A single lysine on a helix of MinC, a probable septum site-determining protein, sat among the acidic and aromatic side chains of an antibody Fv, at the centre of the modelled binding site.

The target sequence was: MKLILRGIANEFIKSFSFKNFEIDQNFFDKLITKEAPAAANLITENEKINSYELAKLKLILEKHFIKLSNIYSNNRETVLSGKSLKINSTFLKIKDLENQLPLDPSYLKKDILHKGTVRSGDRISSNGDLFIIGDVNPGAIISANNNVYVWGKLFGIAFAGKNGNKNASVASLYLNPLQLRICEIVAIGPKEKPKGQHPEIAILEDNKIIIKPYFLNQNL

The starting Fv was: VH: EVQLVQSGAEVKKPGSSVKVSCKASGYTFSSYIISWVRQAPGQGLEWMGEIFPTFGRAHYAQKFQGRVTITADESTSTAYMELSSLRSEDTAVYYCAREPHGSGQYFDYWGQGTLVTVSS VL: NFMLTQPHSVSESPGKTVTISCTRSSGSIASNYVQWYQQRPGSAPTTVIYRDNQRPSGVPDRFSGSIDSSSNSASLTISGLKTEDEADYYCQSYDSSNLDTVFGGGTKLTVL

Predicted starting complex, target first:
Amino acid sequence: MKLILRGIANEFIKSFSFKNFEIDQNFFDKLITKEAPAAANLITENEKINSYELAKLKLILEKHFIKLSNIYSNNRETVLSGKSLKINSTFLKIKDLENQLPLDPSYLKKDILHKGTVRSGDRISSNGDLFIIGDVNPGAIISANNNVYVWGKLFGIAFAGKNGNKNASVASLYLNPLQLRICEIVAIGPKEKPKGQHPEIAILEDNKIIIKPYFLNQNL
Amino acid sequence: EVQLVQSGAEVKKPGSSVKVSCKASGYTFSSYIISWVRQAPGQGLEWMGEIFPTFGRAHYAQKFQGRVTITADESTSTAYMELSSLRSEDTAVYYCAREPHGSGQYFDYWGQGTLVTVSS
Amino acid sequence: NFMLTQPHSVSESPGKTVTISCTRSSGSIASNYVQWYQQRPGSAPTTVIYRDNQRPSGVPDRFSGSIDSSSNSASLTISGLKTEDEADYYCQSYDSSNLDTVFGGGTKLTVL
């Protein structure tokens, strides 16, 4: 089940069930204009969603200033549920569901550029690379399917390669996180604080997280 | 500055209805949720329902479903709560309250309250 | 709906610390954020804590909120009590099962 918000995948939804619905509020606040709600499409395969569950989802989305505009599903009961709520709802074969995703990756904001401090309690998640121009404070969590780049001080939690990319890395101008994670490998914050004010990069080598100096002429 | 100014106190007979207004100022009215909360004399707070002005959606507590109607007029930045089939136990102070979208369900600004007295 | 149970009243001397509890009857207190409101006599409520432990701008840092999952409760703690803190205090949490909001019964704080 995918919720498409202006071509953005549902990775900003931390928990997605009809009991638990949590989103990255700070990320939405930066992407969503206040003049009009953001439009979203729900894309499901074989998931059976009754009208009560779908009405609950619609209410939750509206509480976040999001309009549920269309439902595309391979489950006829889910389509009927959407129609009963007067939501545009279409039955599609699984191959045709893929056609409802943007064909040009430029419509998907796979990479994210965030300007500003990521504060305690904030969470930012990217479907590609994540670029932060600012500090990442303790209690903040940042994550990416690929690389994480912090042009500032990293004190919070950073998670690169969350889709299984073992070649993912975490780089910052001051690498002092509470926790690093690359793919399934976790390192708790460094035993020794950084001695200098120079860029460092964390990578996986031999199933271990290794920290090395980061030379700018090699990162582009 | 954000302000929510409600209509004045009302005295009603059982079986009638009351419509309380809440005029908002100091912010973009359609960008916030408005809730209605009541408080009977010497009692606690009770949530009645909410309106999402941009979506034209009202949502009500189950206890009040069928008796309460919450509406909004964007042109005047005013929300309304109408309670029908009044009984003596509906005697209360009625508050409107503003909720930021995605705020985790907290009310950041409150109206001054409107006393509705239901007596025979 | 679940219930939020608060003590009916608490009292304490100026300069001391008081804690007001808010116990959830069913489901986990951690399922949804807990807010706290202060209501002085004859006035509308004002928010003192939102999202479990956050203070709105202008609320003194002597007000704090916490969650205790083992007792299934939230707590409002007021340190350095002042006479102006004398008020009714309500906890509140969203009920995601019924899509509505639950308030606690309220606690009258007396500062002696």

All structures and binding outcomes described here were computed from models of the complex, not measured. Residues are numbered sequentially along each chain, not by an antibody scheme; those of the binder carry VH or VL, and the rest belong to MinC.

The lysine, Lys63, formed salt bridges with VH Glu50 and VH Glu99, lay against VH Phe52 and VL Tyr94, and shared a backbone hydrogen bond with VH Gly102. Beside it, CDR-H2 covered Leu59, Glu62 and a nonpolar patch formed by Pro37 and Phe65, while CDR-L3 reached Lys56. Each mutant was built on, and compared with, the best design so far, called the template.

With VH R57T, predicted binding moved upward. The arginine in CDR-H2 had formed a salt bridge with Glu62, but had also held its positive charge close to Lys58. Threonine kept a hydrogen bond to Glu62 without carrying a charge. Relief of the repulsion probably outweighed the loss of the salt bridge and, elsewhere, of a hydrogen bond from VH Ser31 to the Lys34 backbone. This mutant became the template.

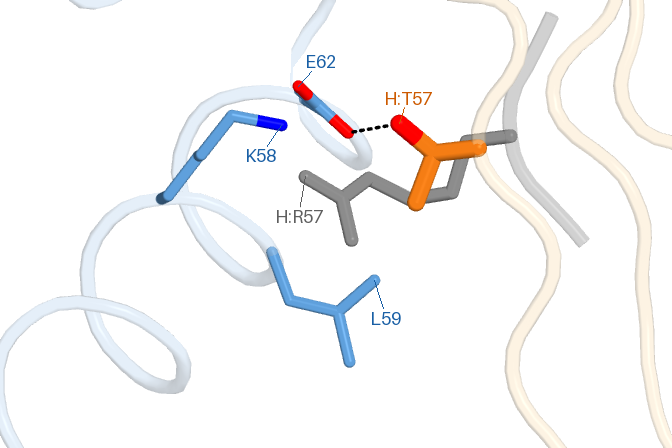
VH R57T beside Lys58, Leu59 and Glu62, with the old side chain in gray, the new one in orange and target residues in blue. Only one of the repeated predictions is pictured each time, with dashes for its possible hydrogen bonds; a bond that most other predictions lack is treated as absent in the text.

VH H101D was predicted to make the Fv a far looser binder. The histidine in CDR-H3 had rested against Lys63 and Phe65 and hydrogen-bonded to the backbone of Glu62 and Lys63. The mutant could not be placed reliably, so its contacts were unknown, but a short, negative side chain would plausibly cover Phe65 poorly and be repelled by Glu62. The swap was discarded.

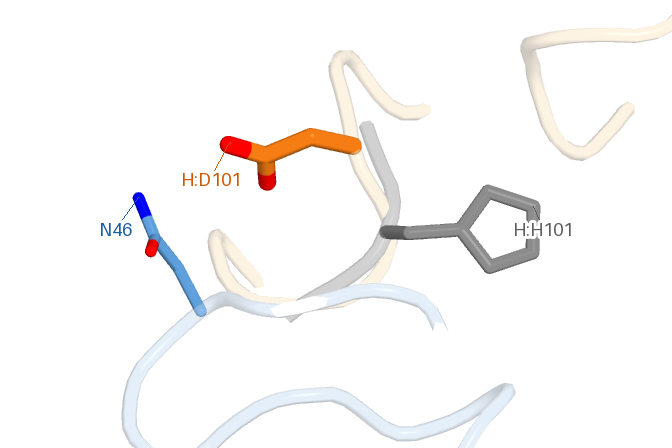
VH H101D, drawn with target Asn46.

VH H101W was, by computation, strongly detrimental to binding. No dependable pose emerged to show what replaced the histidine's contacts. Tryptophan preserved aromatic character, so its fused rings may simply have been too bulky for the space beside Lys63 and Phe65. The template stayed as it was.

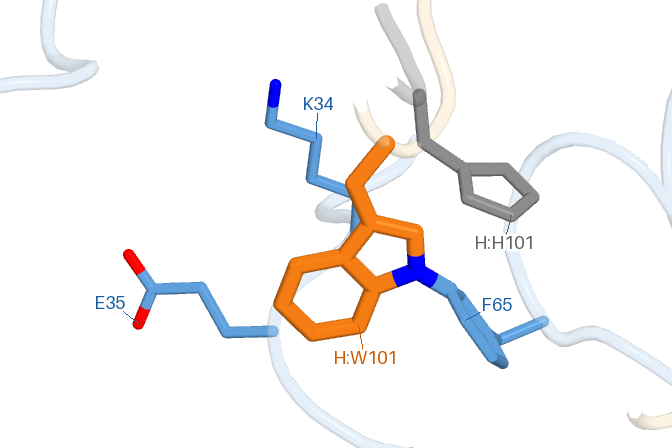
VH H101W, drawn with target Lys34, Glu35 and Phe65.

The VH H101Y mutant was set against the template, and its predicted binding was superior. Tyrosine gave up the histidine's hydrogen bonds to the target backbone and lay against Glu62, Lys63 and Phe65. The Fv shifted, and VH Ser31 regained its bond to Lys34. Taken with aspartate and tryptophan, this suggested that the position suited a single uncharged aromatic ring. The swap was carried forward.

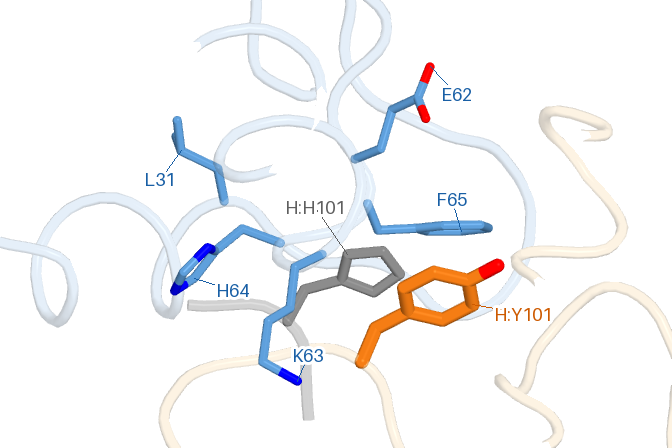
VH H101Y, with target Leu31, Glu62, Lys63, His64 and Phe65.

VH F52M/G102R left the Fv a weaker binder in the model. VH Phe52 had touched Leu59, Glu62 and Lys63, and VH Gly102 had bonded to the Lys63 backbone. The mutant settled on a different surface, with the methionine against Lys195 and the arginine in salt bridges with Glu192 and Glu200. These new pairings apparently did not repay the loss of the original site, and neither swap was kept.

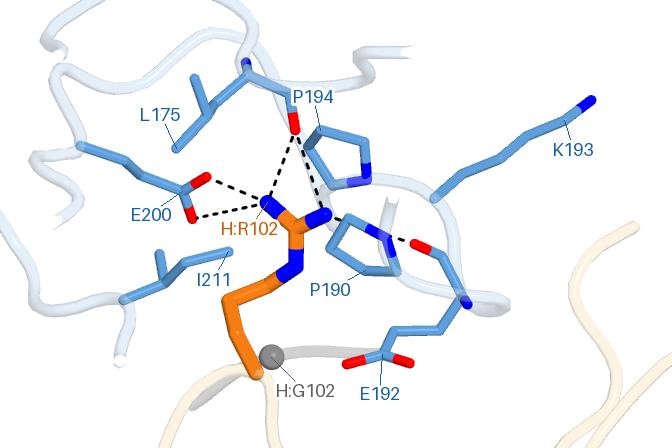
VH G102R, with target residues including Leu175, Pro190, Glu192 and Glu200.

Upon VH F52V/G104E, the complex was predicted to form about as readily as before. Valine only grazed the residues that phenylalanine had covered, and VH position 104 made no lasting contact as either glycine or glutamate. VH Glu50 closed against Lys63, and VH Gly102 and VL Arg51 reached Gln25, but other contacts lapsed, including a hydrogen bond that VH Thr57 had by then made to Lys58. Gains and losses seemed to cancel, hinting that a ring at VH 52 was dispensable. The template was unchanged.

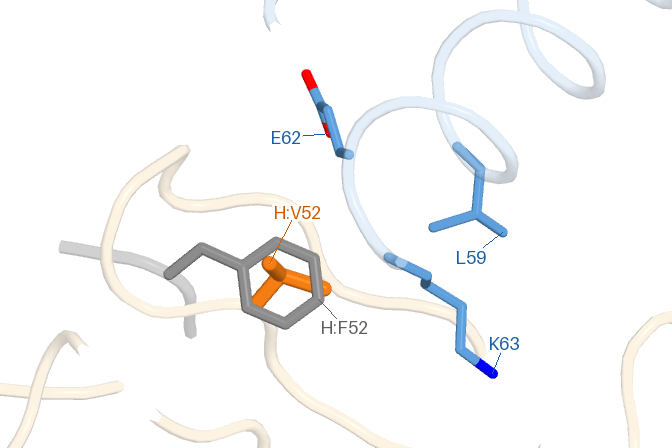
VH F52V, with target Leu59, Glu62 and Lys63.

After VH F52W/F55Y, modelled binding moved sharply downward. VH Phe55 had been nestled among Pro37, Glu62, Phe65, Ile66 and Lys67, with VH Phe52 on the adjoining helix, and the mutant had no trustworthy pose. Enlarging both rings may have crowded CDR-H2, although the blame could not be divided between them. Both swaps were dropped.

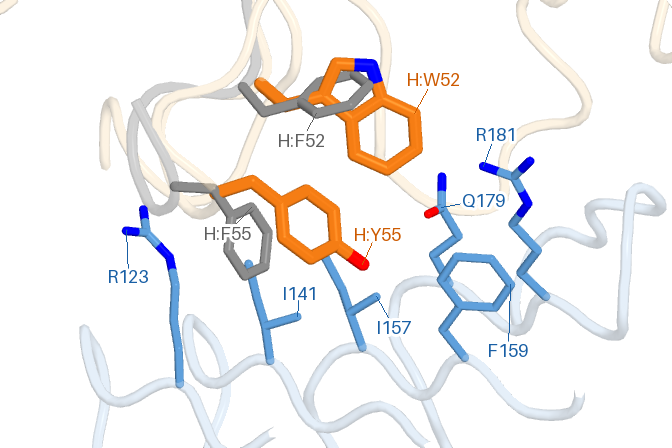
VH F52W/F55Y, with target residues including Arg123, Ile141, Phe159 and Arg181.

VH F52I with VL T101Y was expected to make the Fv a slightly tighter binder. Isoleucine touched only Glu62, less of the helix than phenylalanine had covered. In CDR-L3, however, tyrosine formed a hydrogen bond to Lys63 where threonine had made no stable contact. VH Glu50 also pressed against Lys63 and VH Gln105 bonded to Gln25, while VH Ser31 released Lys34 and VH Thr54 released Pro37. Fuller enclosure of the lysine was a plausible source of the small gain, and both swaps entered the template.

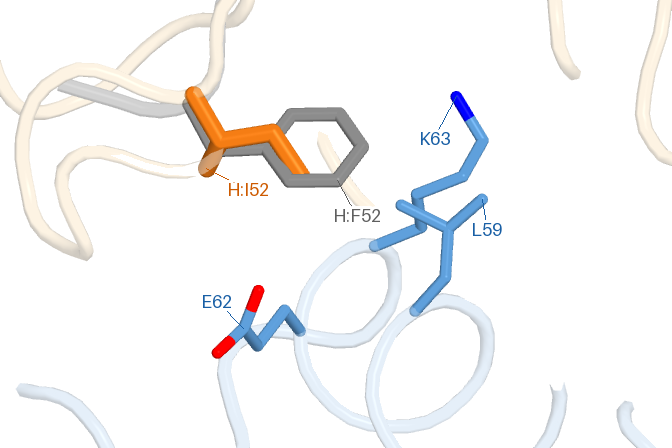
VH F52I, with target Leu59, Glu62 and Lys63.

VH T54H/S103L with VL L99Q was predicted to be highly detrimental. Histidine touched Phe65 much as threonine had. VH Ser103 had hydrogen-bonded to Asp29 and His64; leucine lost the bonds to Asp29 and lay against Gln25, Ile60, Lys63 and His64, bonding to the last through its backbone. Glutamine at VL 99 gained a bond to the Lys56 backbone but lost the former leucine's contact with Ile60. Removing a polar partner from Asp29 while setting an amide on nonpolar Leu59 may have been costly, though the contacts did not explain so large a fall. The mutant was rejected.

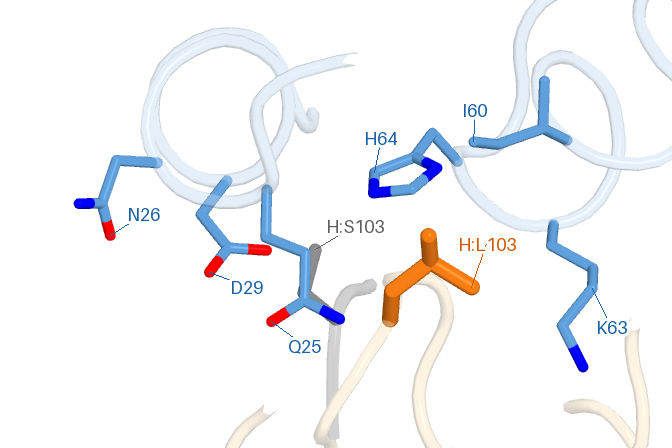
VH S103L, with target residues including Gln25, Asp29, Ile60 and His64.

When VH I52E with VL Y101T was compared with the template, its computed binding was far inferior. No reliable pose was found. The swaps removed the tyrosine that had bonded to Lys63 and put a carboxylate where isoleucine had touched Glu62, so a lost hydrogen bond and charge repulsion could both have contributed. Neither was retained.

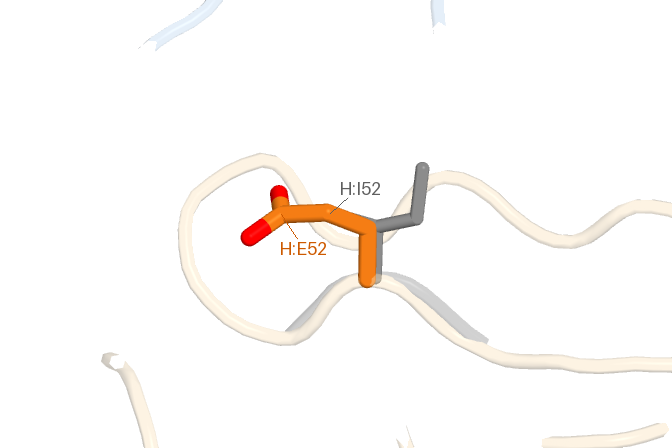
VH I52E, with the template overlaid on the mutant's pose.

VH T54F/G102L/S103T left the Fv a much weaker predicted binder, with no well-defined placement on MinC. In the template, these positions had supplied contact with Phe65, the backbone bond to Lys63 and hydrogen bonds to Asp29 and His64, respectively. Glycine allows close backbone approaches that a side chain can obstruct, and both mutants that replaced VH Gly102 fared poorly, although neither changed it alone. The template stood.

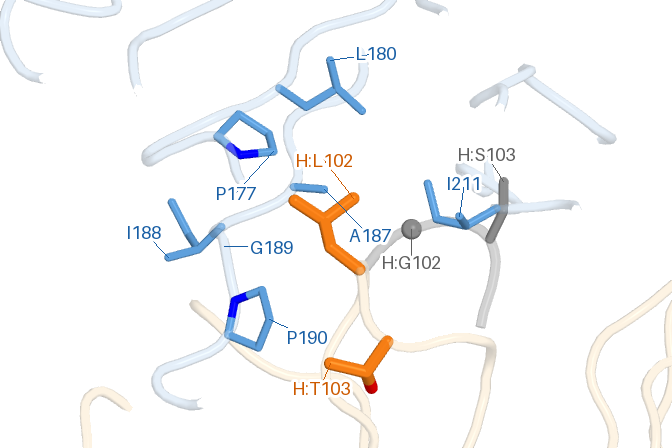
VH G102L/S103T, with target residues including Pro177, Leu180, Ile188 and Pro190.

Upon VH T54E/Y101V/S103R, the complex was expected to form far less readily, and its pose was uncertain. Valine removed the ring that had spanned Glu62 through Phe65, glutamate brought charge to a position facing Phe65, and arginine replaced a compact hydrogen-bonding serine with a long side chain. Any of these could have hurt, and none was carried forward.

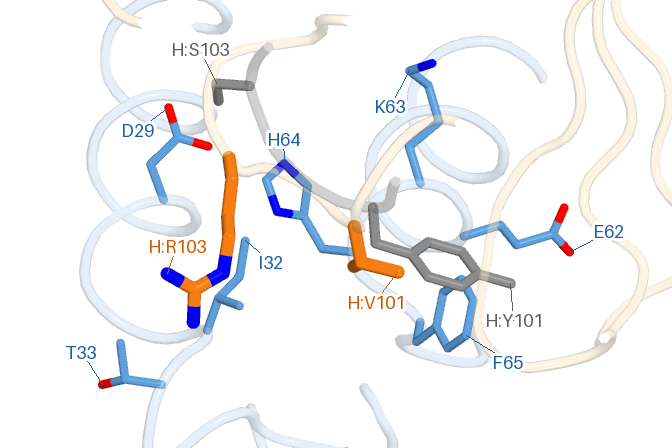
VH Y101V/S103R, with target residues including Asp29, Glu62, Lys63 and Phe65.

Per the model, binding after VL Y94H/Y101T moved steeply downward. Both tyrosines had engaged Lys63, the first by packing and the second by a hydrogen bond. Histidine merely brushed Glu22 and Lys63, and threonine found no steady partner. The Fv shifted, and VH Glu50 lost its packing against the lysine as well. Opening the enclosure around Lys63 was the likely cause, and the template kept both tyrosines.

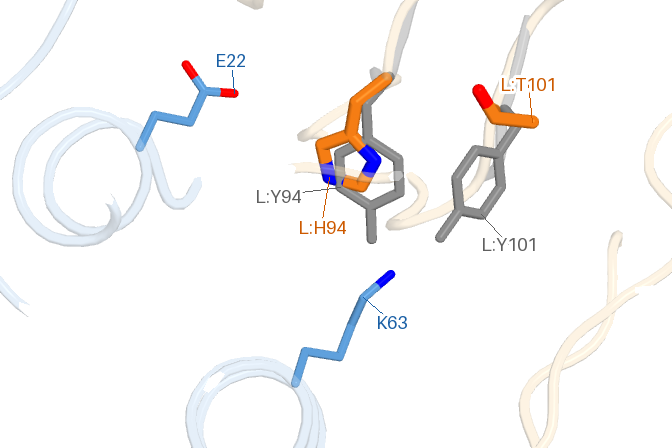
VL Y94H/Y101T, with target Glu22 and Lys63.

VH T54Y/H59Y/Q105Y was predicted to make the Fv a slightly tighter binder. VH Tyr54 covered Pro37 as well as Phe65, and VH Tyr59 rested on Leu59 as histidine had. VH Tyr105 exchanged the glutamine's hydrogen bond to Gln25 for one to His64, and laid its ring against Ile60, Lys63 and His64. As the pose shifted, VH Phe55 left Ile66 and VH Ser103 left Asp29, perhaps offsetting some of the added packing. The swaps were kept together.

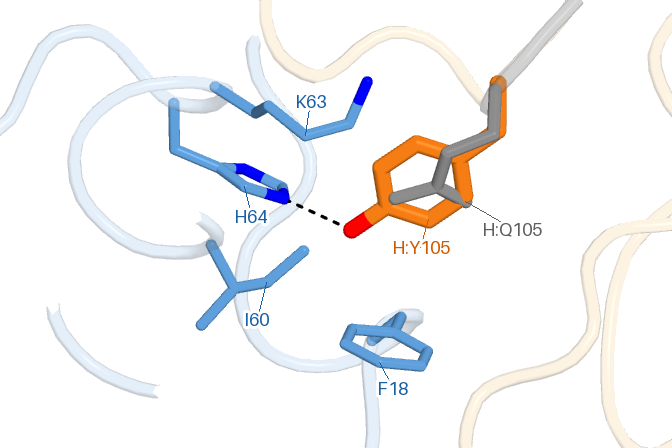
VH Q105Y, with target Phe18, Ile60, Lys63 and His64.

This mutant was the best of the series, differing from the start by VH F52I/T54Y/R57T/H59Y/H101Y/Q105Y and VL T101Y. Its predicted binding was far better than that of the starting Fv, although its interface was modelled with only moderate confidence.

Its sequence was: VH: EVQLVQSGAEVKKPGSSVKVSCKASGYTFSSYIISWVRQAPGQGLEWMGEIIPYFGTAYYAQKFQGRVTITADESTSTAYMELSSLRSEDTAVYYCAREPYGSGYYFDYWGQGTLVTVSS VL: NFMLTQPHSVSESPGKTVTISCTRSSGSIASNYVQWYQQRPGSAPTTVIYRDNQRPSGVPDRFSGSIDSSSNSASLTISGLKTEDEADYYCQSYDSSNLDYVFGGGTKLTVL

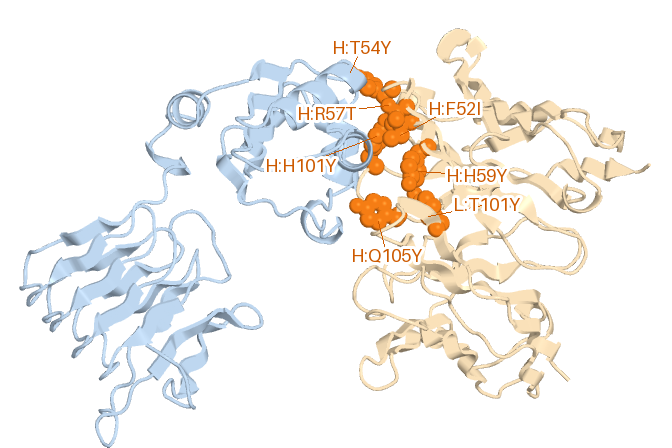
The whole final complex, with MinC in pale blue, the Fv in pale orange and the side chains that differ from the start as orange spheres.

Overall, the predictions favored a binder that surrounded Lys63. Carboxylates at VH 50 and VH 99 met its charge, glycine at VH 102 met its backbone, and tyrosines at VH 101, VH 105, VL 94 and VL 101 supplied packing or a hydrogen bond. Around this core, the best design placed aromatic rings at VH 54 and VH 55 over Pro37 and Phe65, a medium-sized nonpolar residue at VH 52, tyrosine at VH 59 and leucine at VL 99 on Leu59, and a small, neutral hydroxyl side chain at VH 57 between Lys58 and Glu62. Of the retained swaps, only VH R57T and VH H101Y were supported in isolation.

The predictions disfavored a positive charge beside Lys58, and either aspartate or tryptophan at VH 101. With less certainty, because the swaps came in groups, they also argued against an acid at VH 52, larger rings at VH 52 and VH 55 together, bulky side chains at VH 102 and VH 103, and removal of the VL tyrosines that closed around Lys63.